Q: What is the target, and where does the binder sit?

A: The target is GldH, a gliding motility-associated lipoprotein from Tannerellaceae. The binder, a nanobody, sits against several of its strands and their neighbouring loops.

Q: Here is the target: MNKSRLRLLSALWIVRLLLLSCTNTAHYDSYQRIENPWQKDKEYYFTYEIEDITIPYDISLEIRNNNFYPYQNLWLLCAEERPVGPMVRDTIECILADNYGTWKGHGISIYHNTISVRNRYLFPHKGQYTLCIRQGMRDEQLKGIETIGLHIEKAE

And the starting nanobody: EVQLVESGGGLVQPGRSLTLSCAASGFVFGNRLMGWYRQAPGKQRELVAAISNSEIDYADSVKGRFTISRDNAKNSIYLQMNSLRPEDTALYYCAKYEGLDDFGNISSEENYWGQGTQVTVSS

Folding the sequences together gives this model.
Amino acid sequence: MNKSRLRLLSALWIVRLLLLSCTNTAHYDSYQRIENPWQKDKEYYFTYEIEDITIPYDISLEIRNNNFYPYQNLWLLCAEERPVGPMVRDTIECILADNYGTWKGHGISIYHNTISVRNRYLFPHKGQYTLCIRQGMRDEQLKGIETIGLHIEKAE
Amino acid sequence: EVQLVESGGGLVQPGRSLTLSCAASGFVFGNRLMGWYRQAPGKQRELVAAISNSEIDYADSVKGRFTISRDNAKNSIYLQMNSLRPEDTALYYCAKYEGLDDFGNISSEENYWGQGTQVTVSS
């Protein structure tokens, strides 16, 4: 019994821990493939629900670029439609390469960056929100951005 | 809520220097476009300097005399003003930019503003 039964109990405990670790903590996590090239007037929309305005959230943008992206940075023009009140606009600078031109994102040929937008944020209203994102570079046709995503997670 | 608090203004003689400070709160500071504007009596508010992580831009009238800088750890921007002239007399505002136009230029119509700090350059 001893060693075989102990190994079985240890394996069951490990399986139980693995099942617990598979819990997704994201409140909202959505990625969209960018139509390449990204036209200056092309908008991408993310729609999410907030049920509890007493909980703080961390909000980030997820950006994947390839080696054809020609700049160190990416300007994103963001507009948030709220359940109540006026649209809230924001402009975010995403640094995708360091000062030596090395991509900062994680990956080999597609580089993933997480860009913080809000930390420990309390949403002002319950209901449906829509975040609209447009590229803010001077190019009419911007090459090299593969994916843009929105990640929202409870800040506990 | 976005809050911007300017300090460091005062009365100085021509040719002297001042350093303005702006402390920011209520937003993620490190990836936002920030800047200084000024408004002289009877004139429109005008851009003085803007700073992002990748770029710095100056109004032509202050190039070589003024230096904008940024400390992300302190959520602050600064304006070092050297060789001050009477025409630099103005109320100086810290700004958080909300938008860029189609050419990537700064749009002042959608900015958050501080209350301003007065700079007076007089003999």

How should I read the results?

A: Structures and outcomes alike are computed predictions, so real binding may differ. Numbering is sequential along each chain, with no antibody scheme. Each step alters the best design so far, the incumbent, and is compared with it.

Q: What does S52F/L100Q do?

A: It is predicted to weaken binding greatly. Binder S52 lies against target W75 and hydrogen-bonds to target E93, while binder L100 rests on target W75 and T91. The variant cannot be placed reliably. Crowding at 52 or polarity at 100 could be responsible.

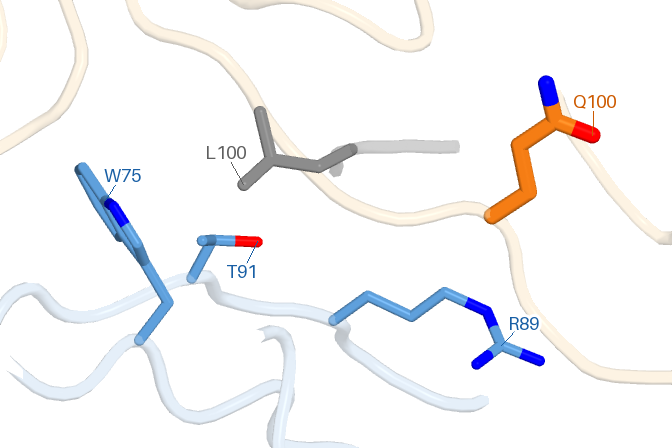
L100Q laid onto the earlier pose, with the old side chain gray, the new one orange and target W75, R89 and T91 blue. In every panel, a dashed line is a polar contact in that particular model; the discussion ignores those that don't recur across predictions.

Q: And S52G/G99L?

A: Computed binding goes down, and the pose is uncertain. Glycine removes the side chain that meets target W75 and E93, while leucine adds bulk where binder G99 only grazes target T91. Either might hurt.

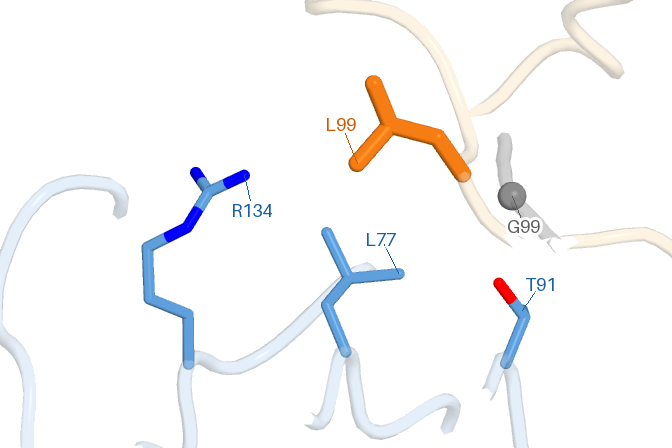
G99L with target L77, T91 and R134.

Q: What about E98V?

A: This is a better predicted binder and becomes the incumbent. The glutamate puts a negative charge beside target D90, also negative. Valine keeps the contact with target R89 and the backbone hydrogen bond to T91, and now nestles against D90, so relief of repulsion is the likely reason. Binder N105 also gains a hydrogen bond to target R138.

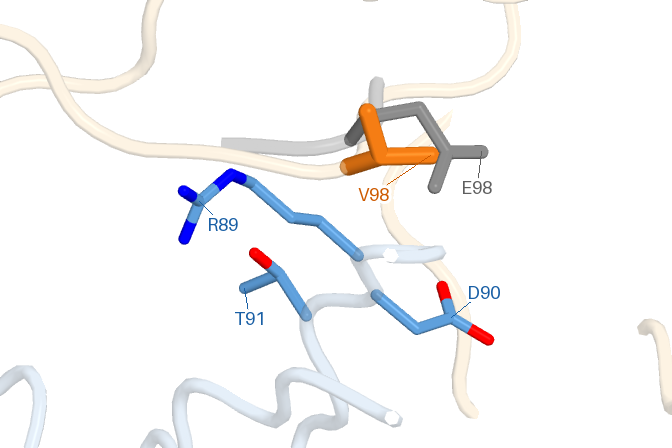
E98V with target R89, D90 and T91.

Q: How does R32L/N53Q fare?

A: Computed binding goes down sharply, with no dependable pose. Binder R32 forms a salt bridge with target D90, touches I92 and hydrogen-bonds to the backbone of V117. Leucine can make neither polar link, though replacing binder N53, which meets target E93 and I95, may contribute.

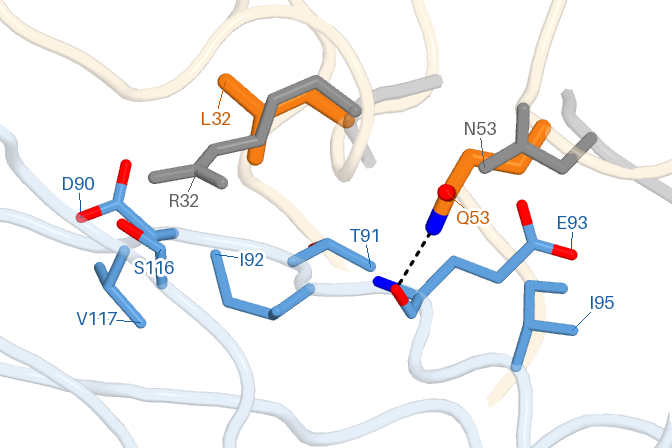
R32L/N53Q with target D90, I92, E93, I95 and V117.

Q: What happens with N31P/G99R?

A: The pair is predicted to be very harmful, and its placement is unresolved. In the incumbent, binder N31 pairs backbone to backbone with target E93, and the backbone of binder G99 bonds to target T91. Proline lacks an amide hydrogen and could disrupt that pairing, while arginine may not fit a glycine's space.

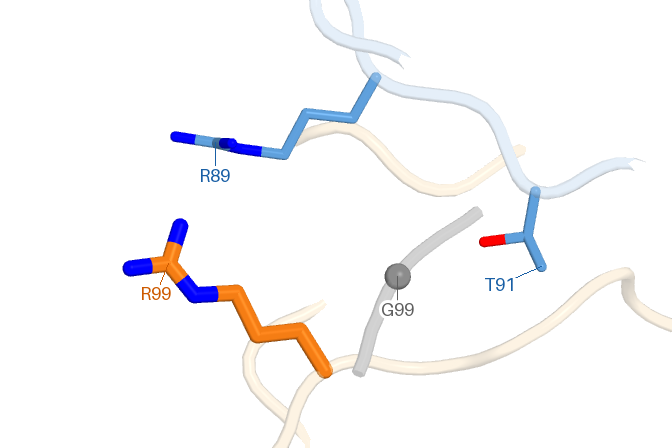
G99R laid onto the earlier pose, with target R89 and T91.

Q: And N53K/L100V?

A: It is a much poorer predicted binder. Beforehand, binder N53 meets target E93 and I95, and binder L100 touches target L77. Lysine is longer and valine reaches less far, but without a trustworthy pose the cause stays open.

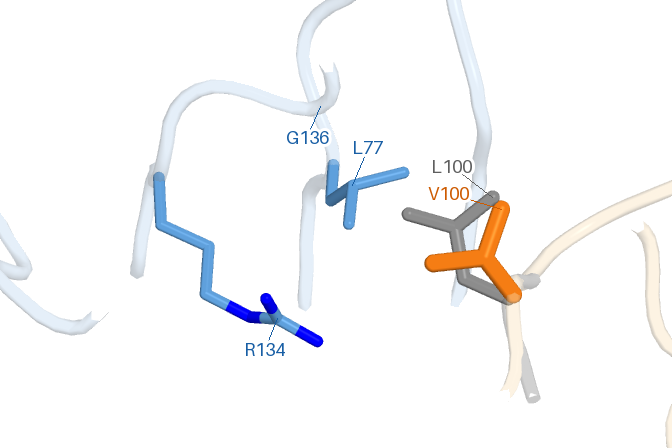
L100V with target L77, R134 and G136.

Q: What does Y97S do?

A: It is predicted to strengthen binding and is carried forward. Tyrosine only brushes target D90 and T91, serine brushes just T91, and binder S52 loses its hydrogen bond to target E93. These contacts do not explain the gain.

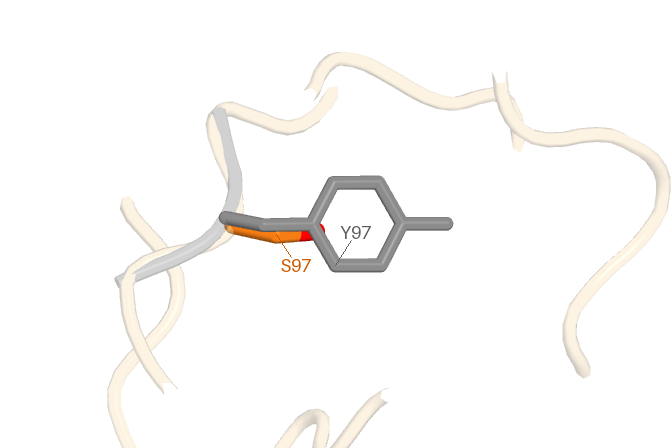
Y97S, with no target residue near enough to draw.

Q: How about N31F?

A: Computed binding goes down steeply, leaving no reliable pose. Besides pairing with target E93, binder N31 sits against target I92 and hydrogen-bonds to the backbone of S116. A large ring with no polar group probably suits neither the space nor that bond.

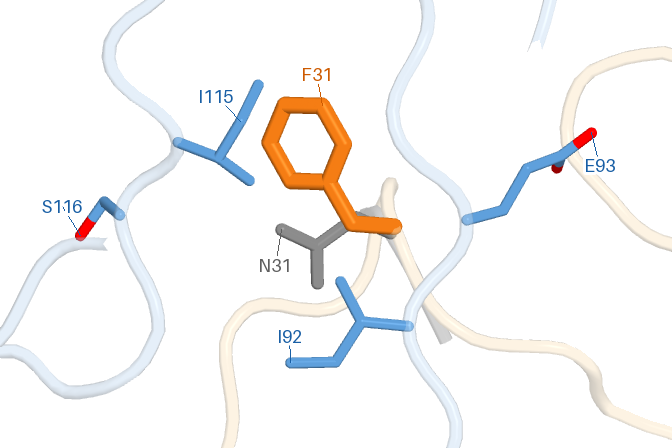
N31F with target I92, E93, I115 and S116.

Q: What comes of N53S/E110Y?

A: The pair is predicted to be helpful, and both changes join the incumbent. Serine keeps the backbone bond to target E93 and the contact with I95, and binder S52 regains its bond to E93. Tyrosine trades a salt bridge with target R89 for packing against it, as aromatic rings often do with arginine. Neither change can be credited alone.

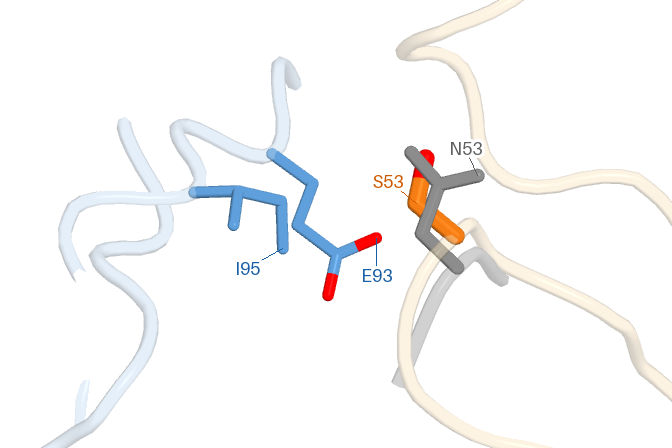
N53S with target E93 and I95.

Q: And K96Y?

A: It is predicted to weaken binding severely. Binder K96 forms a salt bridge with target D90, whereas tyrosine finds no lasting contact. Binder L100 also loses touch with target G136. The missing charge pair is the likeliest cause.

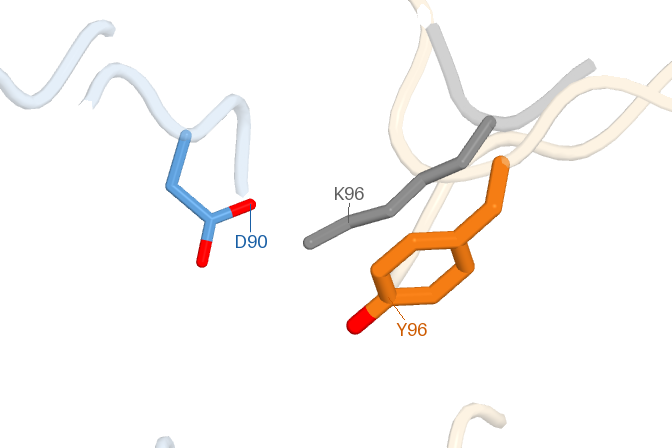
K96Y with target D90.

Q: What about S53N/L100G?

A: This is a poorer predicted binder. Binder position 53 keeps its contacts, but where leucine covers target W75, L77, T91 and G136, glycine merely skims L77. Binder F103 and N105 also lose their hydrogen bonds to target R138, suggesting that their loop, CDR3, shifts.

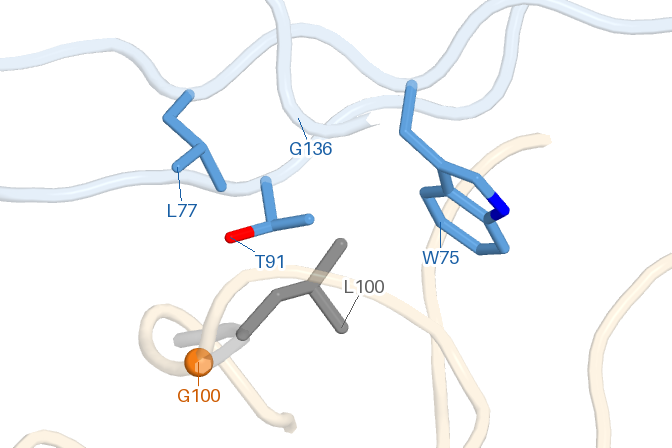
L100G with target W75, L77, T91 and G136.

Q: And L100A by itself?

A: Computed binding goes down. Alanine only grazes target L77 and T91, and the same two bonds to target R138 disappear, although binder S53 gains one to target E93. Leucine appears both to fill a largely hydrophobic patch and to steady the loop beyond it.

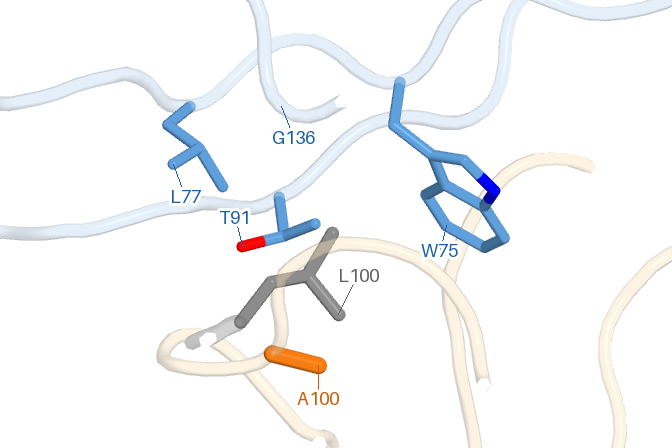
L100A with target W75, L77, T91 and G136.

Q: How does V28I/V98L fare?

A: It is predicted to be very harmful. Binder V28 touches target V117 and R118, and isoleucine adds S116 and N119. Leucine at 98 keeps the backbone bond to target T91 but loses the packing against R89 and D90, while binder L100 leaves target G136. Both changes stay hydrophobic, so shape probably matters at one or both positions.

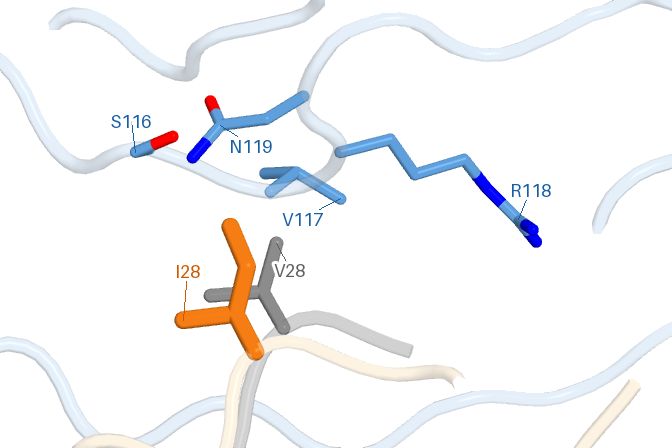
V28I with target S116, V117, R118 and N119.

Q: What does V28Y do?

A: It is predicted to weaken binding. Tyrosine keeps target V117 and reaches S116 and N119, but gives up R118. Compact valine seems to fit better, despite touching less of the target.

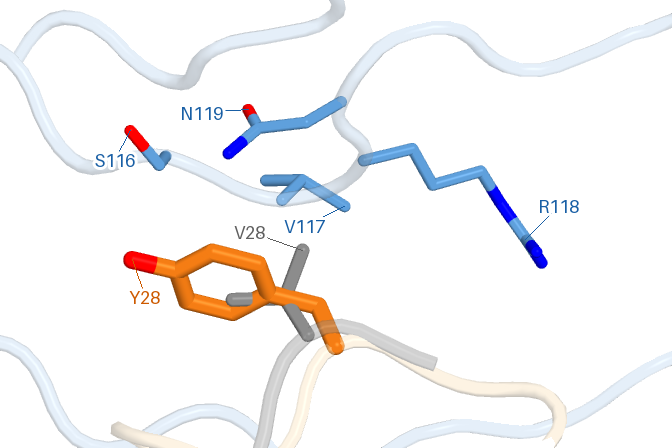
V28Y with target S116, V117, R118 and N119.

Q: What happens with S53Y/V98T?

A: The result is a far poorer predicted binder. Binder position 53 still meets target E93 and I95, and 98 still meets target R89, D90 and T91, so the contacts give no explanation. Bulk at 53 or a partly buried hydroxyl at 98 might be costly.

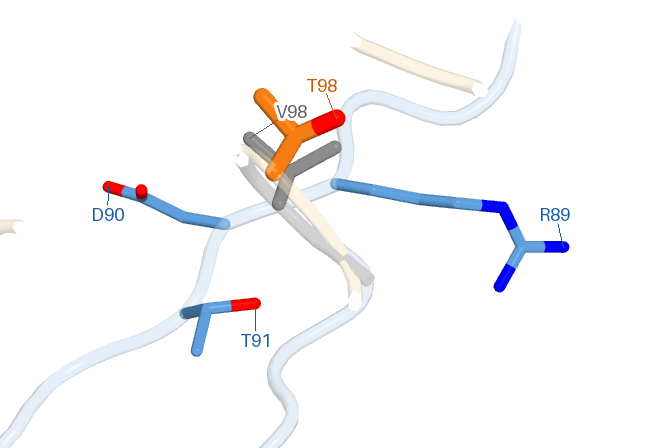
V98T with target R89, D90 and T91.

Q: And G30S/S97I?

A: Computed binding goes up, making this the incumbent. Before and after, binder position 30 has no persistent target contact and 97 only brushes target T91. An effect on the binder's own loop shape is possible, but the contacts do not account for the gain.

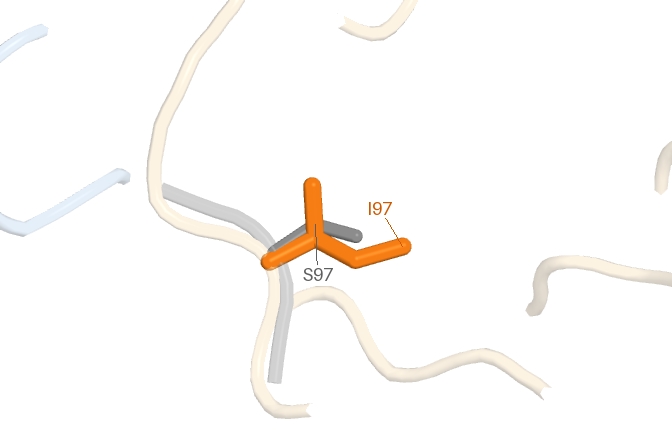
S97I, with no target residue near enough to draw.

Q: What about N31Y/S52H?

A: It is predicted to weaken binding greatly, and no clear pose emerges. Rings replace two small polar binder residues: N31, against target I92, E93 and S116, and S52, against target W75 and E93. Crowding is plausible at either.

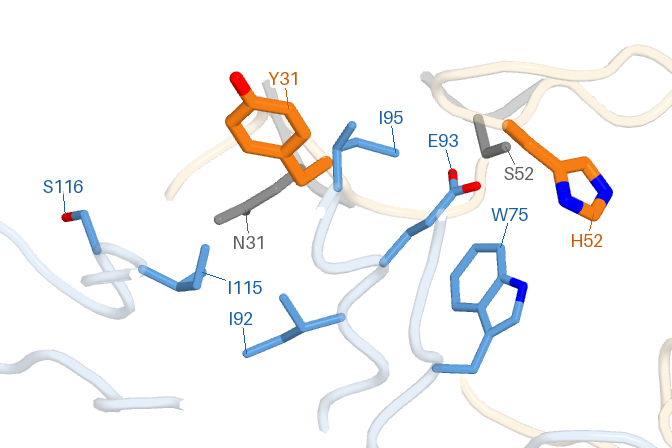
N31Y/S52H with target W75, I92, E93 and S116.

Q: Which design is best overall?

A: The one carrying G30S/N53S/Y97I/E98V/E110Y, a far better predicted binder than the start, with a confidently modelled interface.

Its sequence is: EVQLVESGGGLVQPGRSLTLSCAASGFVFSNRLMGWYRQAPGKQRELVAAISSSEIDYADSVKGRFTISRDNAKNSIYLQMNSLRPEDTALYYCAKIVGLDDFGNISSEYNYWGQGTQVTVSS

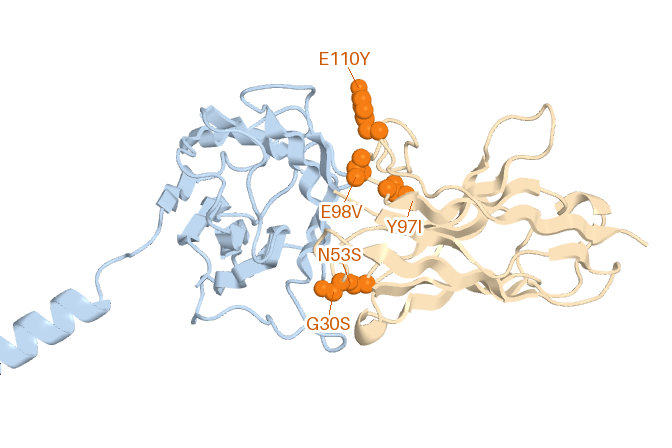
The final complex, with the target pale blue, the binder pale orange and side chains that differ from the start as orange spheres.

Q: What does this target want from a binder?

A: The predictions favor positive charge around target D90, supplied by binder K96 and R32, with a compact, uncharged valine at 98. Near target E93 they favor small polar binder residues that make hydrogen bonds: N31 and serines at 52, 53 and 54, though 54 is never varied. For packing, they favor leucine at 100 on target W75, L77 and T91, and valine at 28 on target V117 and R118. Binder Y110 against target R89 also suits, but like R32, S52 and S53 it is judged only in paired changes.

They disfavor an acid at binder position 98, losing the charge at 96, shrinking 100, and rings at 28, 31 and probably 52. Glycine at 99 looks safest to keep, although its replacements never appear alone.